The target was a galactosyltransferase C-terminal domain-containing protein from Endopterygota.

Target sequence: MHDVDLLPLNDNLRYEFPENGPLHISGPEYHPKYHYAAFIGGILLLRMEHFEQLNGMSNRYWGWGLEDDEFYVRIKEAGLEVSRPKNITTGTNNTFLHVHDRVHRRRDTTKCFNQREITRKRDRETGLSTLKYAIHSRRELTVDGVPVTVLNVDLFCDKQKTPWCECETKSENVSEKIPKKKWPPVKL

Starting nanobody, numbered sequentially rather than by an antibody scheme: EVQLVESGGGLVQPGGSLRLSCAASGYVESIFFMGWYRQAPGKGREFVAAILVGGFTFYADSVKGRFTISRDNSKNTVYLQMNSLRAEDTAVYYCAALGFDDLSYFYWGQGTQVTVSS

Backbone model:
Amino acid sequence: MHDVDLLPLNDNLRYEFPENGPLHISGPEYHPKYHYAAFIGGILLLRMEHFEQLNGMSNRYWGWGLEDDEFYVRIKEAGLEVSRPKNITTGTNNTFLHVHDRVHRRRDTTKCFNQREITRKRDRETGLSTLKYAIHSRRELTVDGVPVTVLNVDLFCDKQKTPWCECETKSENVSEKIPKKKWPPVKL
Amino acid sequence: EVQLVESGGGLVQPGGSLRLSCAASGYVESIFFMGWYRQAPGKGREFVAAILVGGFTFYADSVKGRFTISRDNSKNTVYLQMNSLRAEDTAVYYCAALGFDDLSYFYWGQGTQVTVSS
Repeated sequence: MHDVDLLPLNDNLRYEFPENGPLHISGPEYHPKYHYAAFIGGILLLRMEHFEQLNGMSNRYWGWGLEDDEFYVRIKEAGLEVSRPKNITTGTNNTFLHVHDRVHRRRDTTKCFNQREITRKRDRETGLSTLKYAIHSRRELTVDGVPVTVLNVDLFCDKQKTPWCECETKSENVSEKIPKKKWPPVKL
Repeated sequence: EVQLVESGGGLVQPGGSLRLSCAASGYVESIFFMGWYRQAPGKGREFVAAILVGGFTFYADSVKGRFTISRDNSKNTVYLQMNSLRAEDTAVYYCAALGFDDLSYFYWGQGTQVTVSS
């Protein structure tokens, strides 16, 4: 699983096969933005067997945030050990480029409904076994001689079970403006 | 806004115990991560232990089996029980929190000194 807006800058960074457990390439020591110890997002390699064992990711997260933190808890409960690249010296500033074209593409960080509460209660019920989607379109591309498959999918919003899939007004799951103390990222 | 107040630091002999407390106030409903970082003289801050909103705990390898993080949700308070203290544990201990509104910015307490000395 690879965020499309995260570009590797270090040639020594290897996307090795995750033989023994999940490999978190964009760890807290390397990610340009997220540095908390429980961070598992950005770039995560894992075996298909492990993804199936975990029942994939929760289907209850419809806004931005915390779906990866829920997944990390699944990984830990299953007894799988997360590893990270070693001997990478480029730190949080020079390991990855976080690419956002603010002129042509805005990042949607809209938080829908009580995503923190979903994480607090845990979701042990949904995942691969409950996933509902339809393929809207499929395209085959070749990029620099490499075949790429692009799937555009329609997601099924069940308003009875997950009414927050409609991410409506500021009063639903949008936090009030909170003044923040901005300090330098903490290096692990 | 979240405010963090640490307490429980002090001077202890090697092999001794201390219990740190961190009380959160303000917009505590936004907190998804609370924990402890420490800074020894001339070093950067390092991760010690954390607890997620769902109760899952994380520990640095250097403290596993000696330190225990816990939470009292009724008081919005996180505790760090430190046992079998060593000279290497001497540092300023900072409470840290992340709010769901912005996972890229830590709220920090003022720190509490822990000194392990014979």

All structures were predicted, and every outcome came from comparing computed interfaces, not from measurement.

## Design 1: G54E and D102Q

With G54E in CDR2 and D102Q in CDR3, computed binding fell sharply. Binder G54 had lain just within reach of target T119 and R120, and binder D102 had grazed target K180. The variant could not be placed reliably, so crowding at position 54 was only a possible cause.

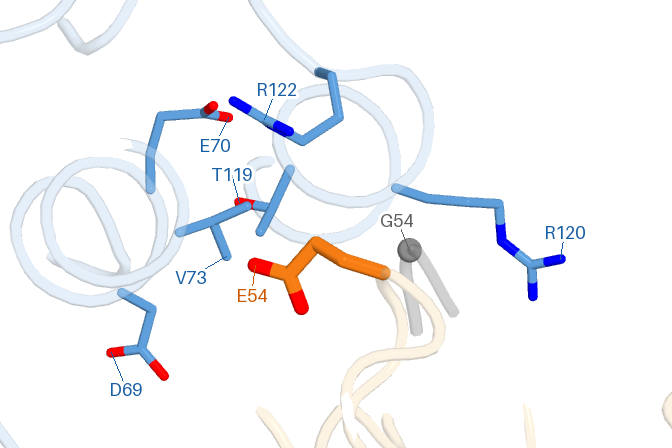
G54E near target D69, E70, V73, T119, R120 and R122, with the old side chain gray, the new one orange and target residues blue. Throughout, dashed lines are the polar contacts of just the one model drawn; the discussion ignores those that don't recur across predictions.

## Design 2: V28Y, I31Q and L103E

Combining V28Y, I31Q and L103E gave a far poorer predicted binder than the start. Binder Y28 rested against target R116, but position 31 lost its backbone hydrogen bond to that arginine. Binder E103 traded the leucine's packing against target Y34 and Y36 for a salt bridge to target R102, and the nanobody shifted. The new contacts apparently did not make up for the losses.

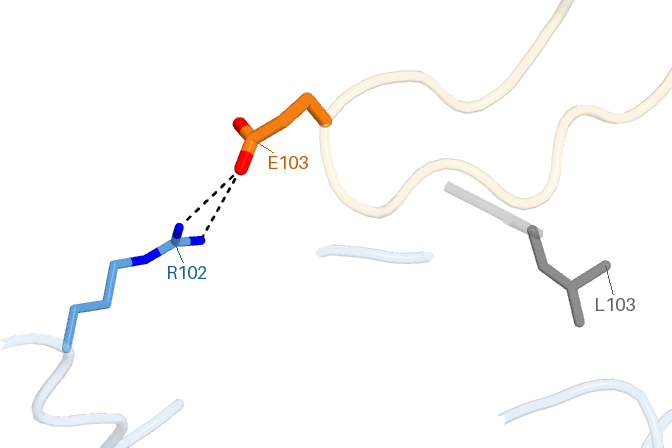
L103E beside target R102, with the old binder laid onto the new pose.

## Design 3: Y27I, E29V and F56P

The design carrying Y27I, E29V and F56P badly underperformed the start in silico. Binder Y27 had made no consistent contact, but E29 had formed a backbone hydrogen bond to target R116, and binder F56 had covered target V73, K76 and E77. Proline may have removed that cover or distorted CDR2, though no dependable pose emerged to show it.

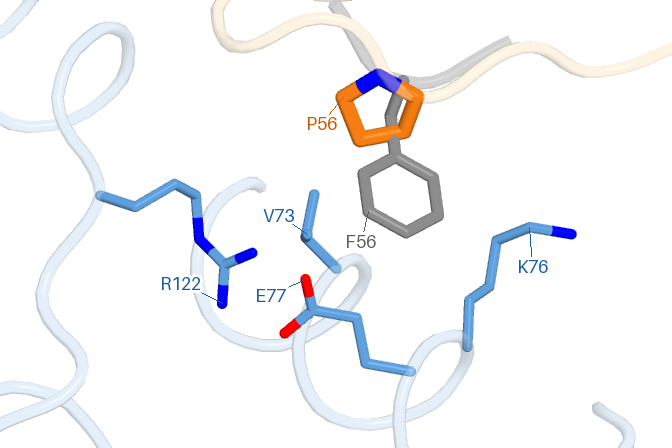
F56P near target V73, K76, E77 and R122, with the variant laid onto the earlier pose.

## Design 4: S30D and F106W

S30D and F106W together raised computed binding, making this the best design so far. Where binder S30 had only brushed target R116, the negatively charged aspartate formed a salt bridge. Binder W106 kept the contact with target Y36 using a larger ring system, and binder E29 gained a backbone hydrogen bond to target R120. Either substitution could have been responsible, and both were carried forward.

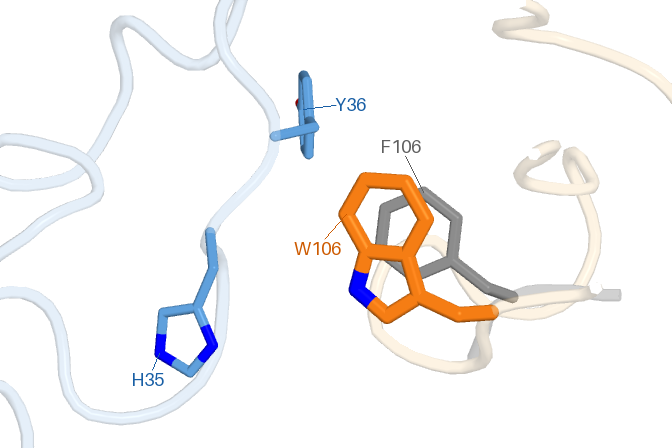
F106W beside target H35 and Y36.

## Design 5: D30S, F56L and W106F

Adding F56L while reverting through D30S and W106F sent computed binding far below that of design 4. The binder moved, and both position 30 and D101 lost salt bridges to target R116. Binder L56 still met target V73 and K76 but no longer reached E77. The cost of the smaller side chain could not be separated from that of the reversions.

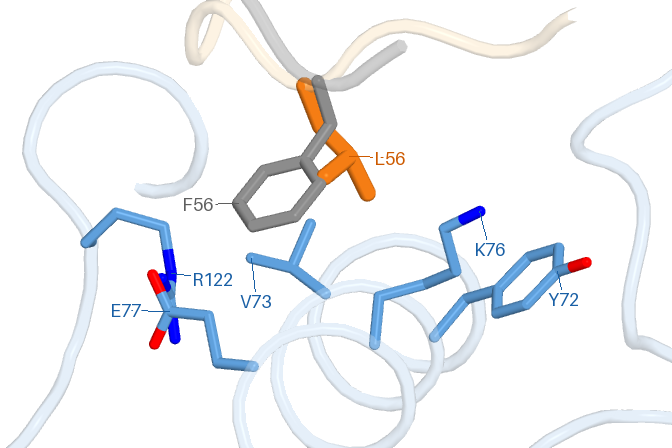
F56L among target Y72, V73, K76, E77 and R122.

## Design 6: D101F

On its own, D101F turned design 4 into a much poorer predicted binder. The CDR3 aspartate had paired with target R116, a salt bridge that phenylalanine cannot make. The lost charge or the added aromatic bulk might have been to blame, but the modelled complex was too uncertain to tell.

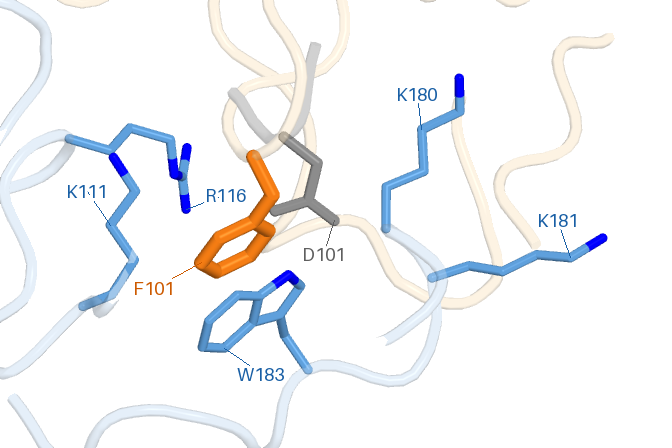
D101F near target K111, R116, K180, K181 and W183.

## Design 7: F33R, G54Y and L98M

The set of F33R, G54Y and L98M was expected to hurt binding severely relative to design 4. Binder F33 had lain against target Y36 and A38, and binder L98 also against Y36. Arginine brought charge to this largely nonpolar patch, while tyrosine added bulk where glycine had none. Either could have disrupted the fit, but no credible pose was available to check.

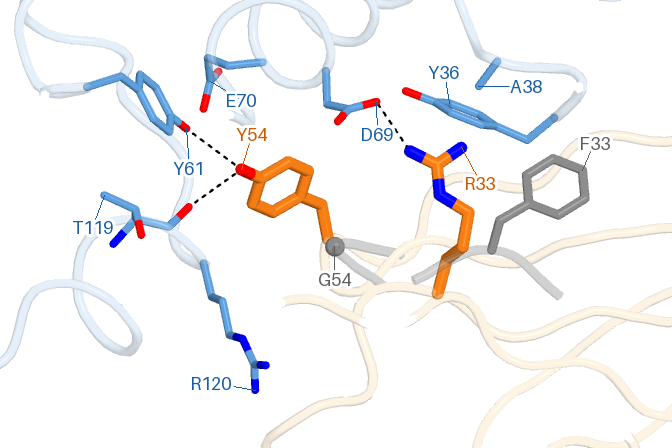
G54Y and F33R with target Y36, A38, Y61, D69, E70, T119 and R120.

## Design 8: D30E and F32D

Computed binding dropped steeply from design 4 when D30E and F32D were introduced in CDR1. Binder F32 had nestled against target Y36, L66 and D69, so aspartate probably sacrificed packing and put like charges close together. Binder E30 kept the charge that had paired with target R116, but the variant's placement was too doubtful to show whether the bridge survived.

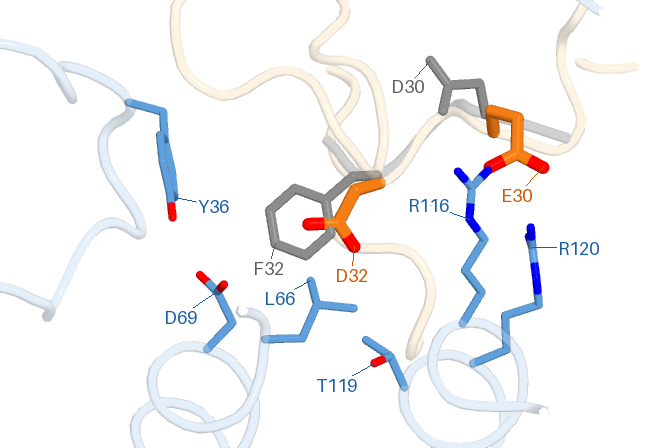
F32D and D30E near target Y36, L66, D69, R116, T119 and R120, with the variant laid onto the earlier pose.

## Design 9: M34T, G99L and L103M

With M34T, G99L and L103M, the nanobody outperformed design 4 in silico and became the best design so far. The flexible, nonpolar M103 lay against target Y36 and L66, whereas leucine had met Y34 and Y36. Binder positions 34 and 99 had no consistent target contact before or after, although they may have influenced loop shape.

The pose also changed, and binder D101 lost its salt bridge to target R116, suggesting that this pairing was dispensable here. All three substitutions were kept, with their separate contributions unknown.

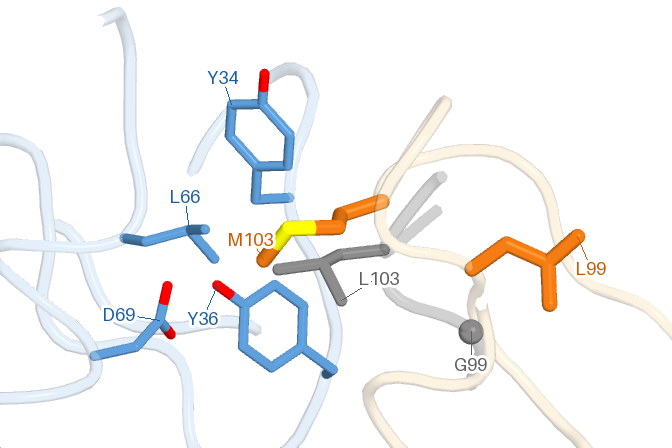
L103M and G99L near target Y34, Y36, L66 and D69.

## Design 10: F100L

F100L lowered computed binding compared with design 9. Binder F100 had packed against target L66, R116 and T119 and made a backbone hydrogen bond to K111, whereas leucine reached only target L66 and Q115. As the binder shifted, its D30 lost the bridge to target R116 and its F32 left target D69. The ring therefore seemed to help hold CDR1 in place as well.

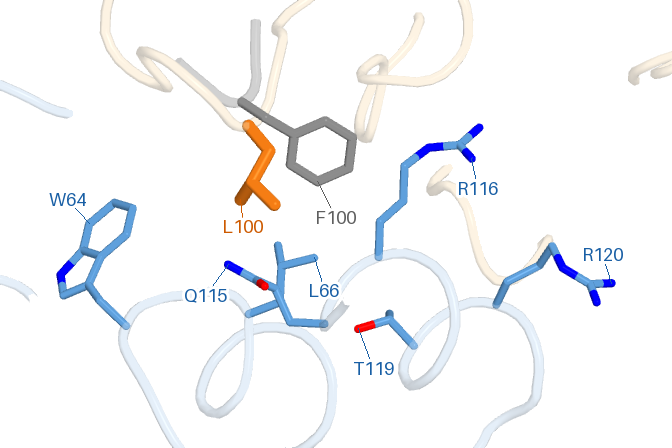
F100L among target W64, L66, Q115, R116, T119 and R120.

## Design 11: F56L, D101F and M103L

A far poorer predicted binder than design 9 resulted from F56L, D101F and M103L. Binder L56 again fell short of target E77, binder F101 found no stable partner, and binder L103 returned to target Y34 and Y36 at the expense of L66. In the altered pose, binder F32 and F100 both lost target T119. No single substitution could be blamed.

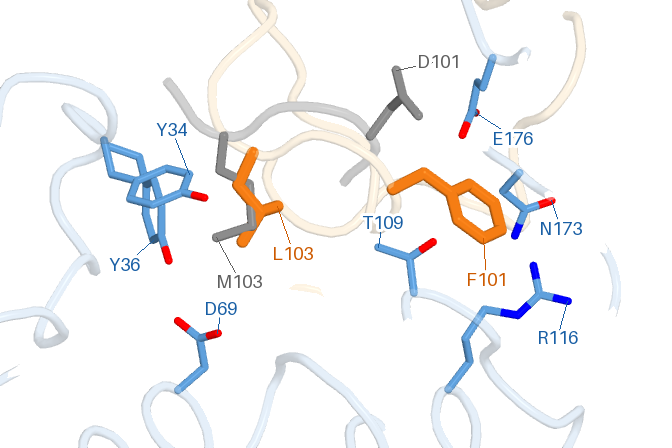
M103L and D101F with target Y34, Y36, D69, T109, R116, N173 and E176.

## Design 12: G26N and D101W

Pairing G26N with D101W was expected to hurt greatly against design 9. Locally little changed, since position 26 made no lasting contact and position 101 still only skimmed target R116. However, the binder shifted, separating its F32 from target T119 and its M103 from target Y36, and breaking the hydrogen bond between its F100 and target K111. Aromatic bulk at 101 may have unsettled CDR3, though G26N could also have contributed.

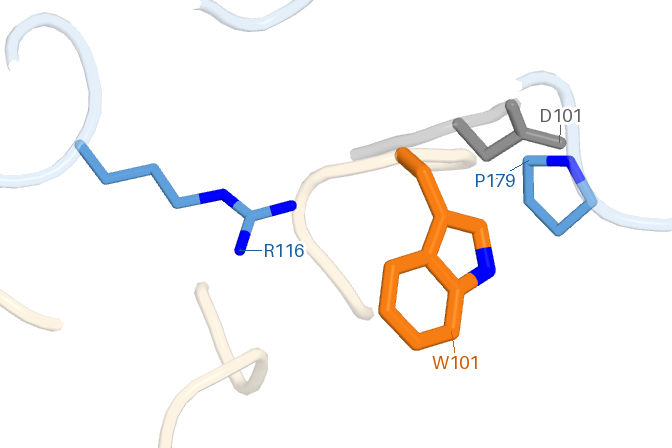
D101W near target R116 and P179.

## Design 13: Y27N

Y27N left computed binding about level with design 9, which remained the best design so far. The binder's tyrosine had only grazed target I178, and asparagine made no persistent contact. Although the pose moved, the ring appeared to contribute little.

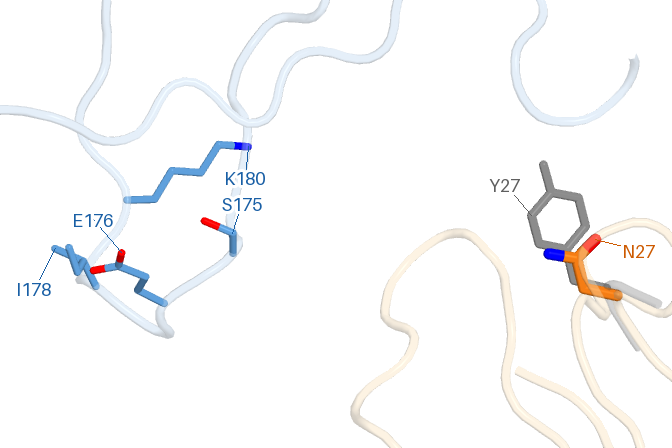
Y27N near target S175, E176, I178 and K180.

## Design 14: Y27S

The Y27S design performed much like design 9 in silico and was not kept. Serine also gave up the marginal contact with target I178 as the pose shifted. This supported the view that binder position 27 lay outside the important interface and tolerated smaller polar residues.

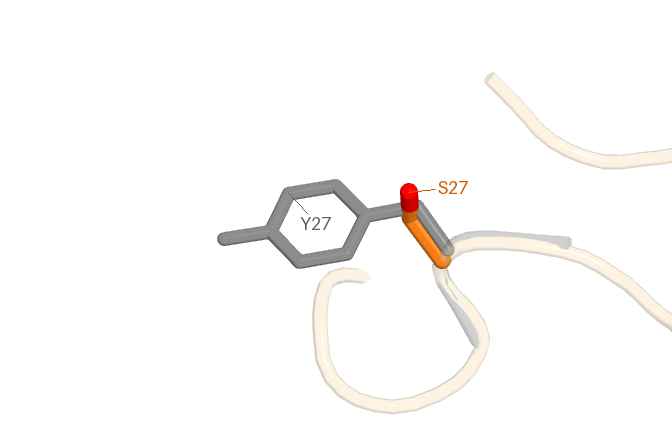
Y27S, with the old binder laid onto the new pose and no target residue close enough to draw.

## Design 15: L98I and D101E

Together, L98I and D101E made no appreciable difference to predicted binding, so design 9 was retained. Binder I98 preserved the nonpolar contact with target Y36, and binder E101 remained an acid at the fringe of target R116. A change in pose brought binder F33 onto target A38 without evident benefit. Conserving the chemistry at both sites probably explained the tolerance.

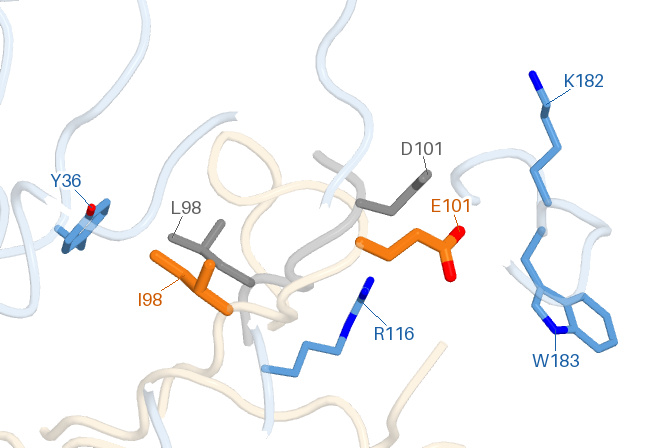
D101E and L98I with target Y36, R116, K182 and W183.

## Design 16: F58L

F58L produced a better predicted binder than design 9 and was kept. Binder F58 had spanned target A38, Y72 and K76, whereas leucine settled against target A37 and A38 in a shifted pose. A smaller aliphatic side chain may have suited these loop alanines, but the contacts alone did not explain why leaving the helix was favorable.

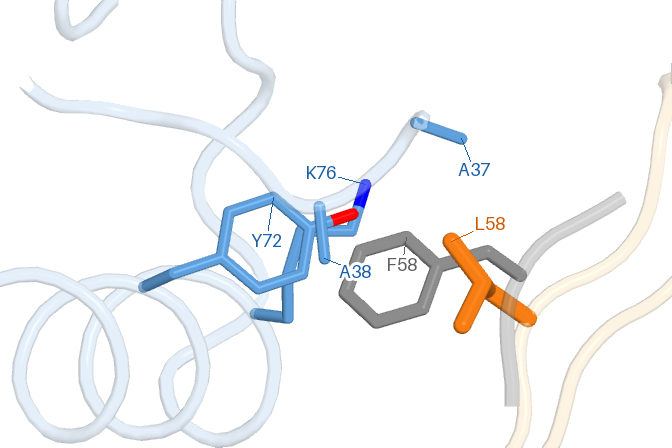
F58L beside target A37, A38, Y72 and K76.

## The resulting nanobody and the target's preferences

Design 16 was the best overall, with a confidently modelled interface and far better computed binding than the start. It carried S30D, M34T, F58L, G99L, L103M and F106W.

Final sequence: EVQLVESGGGLVQPGGSLRLSCAASGYVEDIFFTGWYRQAPGKGREFVAAILVGGFTLYADSVKGRFTISRDNSKNTVYLQMNSLRAEDTAVYYCAALLFDDMSYWYWGQGTQVTVSS

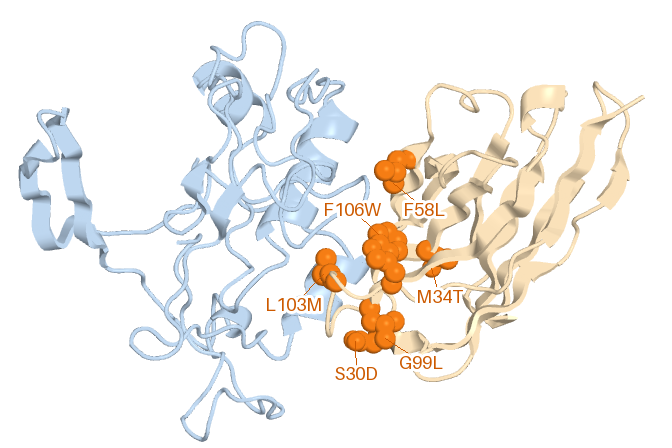
The whole final complex, with the target pale blue, the binder pale orange and side chains that differ from the start as orange spheres.

The predictions favored aromatic and other nonpolar side chains around target Y36 and L66, supplied by binder F32, F33, L98, F100, M103 and W106. The clearest evidence was at position 100, where phenylalanine outperformed leucine. Binder F47, L52 and L58 covered target A37 and A38, with leucine preferred to phenylalanine at 58. Binder F56 lay along target V73, K76 and E77, although its replacements were tested only alongside other substitutions.

At the target's basic patch, the favored arrangement paired an acidic binder D30 with target R116, while binder E29 made a backbone hydrogen bond to target R120. Binder position 27 tolerated small polar residues.

The predictions argued against aromatic residues at binder position 101, where either acid was acceptable. Less certainly, because the substitutions came in groups, they disfavored charge at 32, 33 or 103, large side chains at 54, and loss of the ring at 56.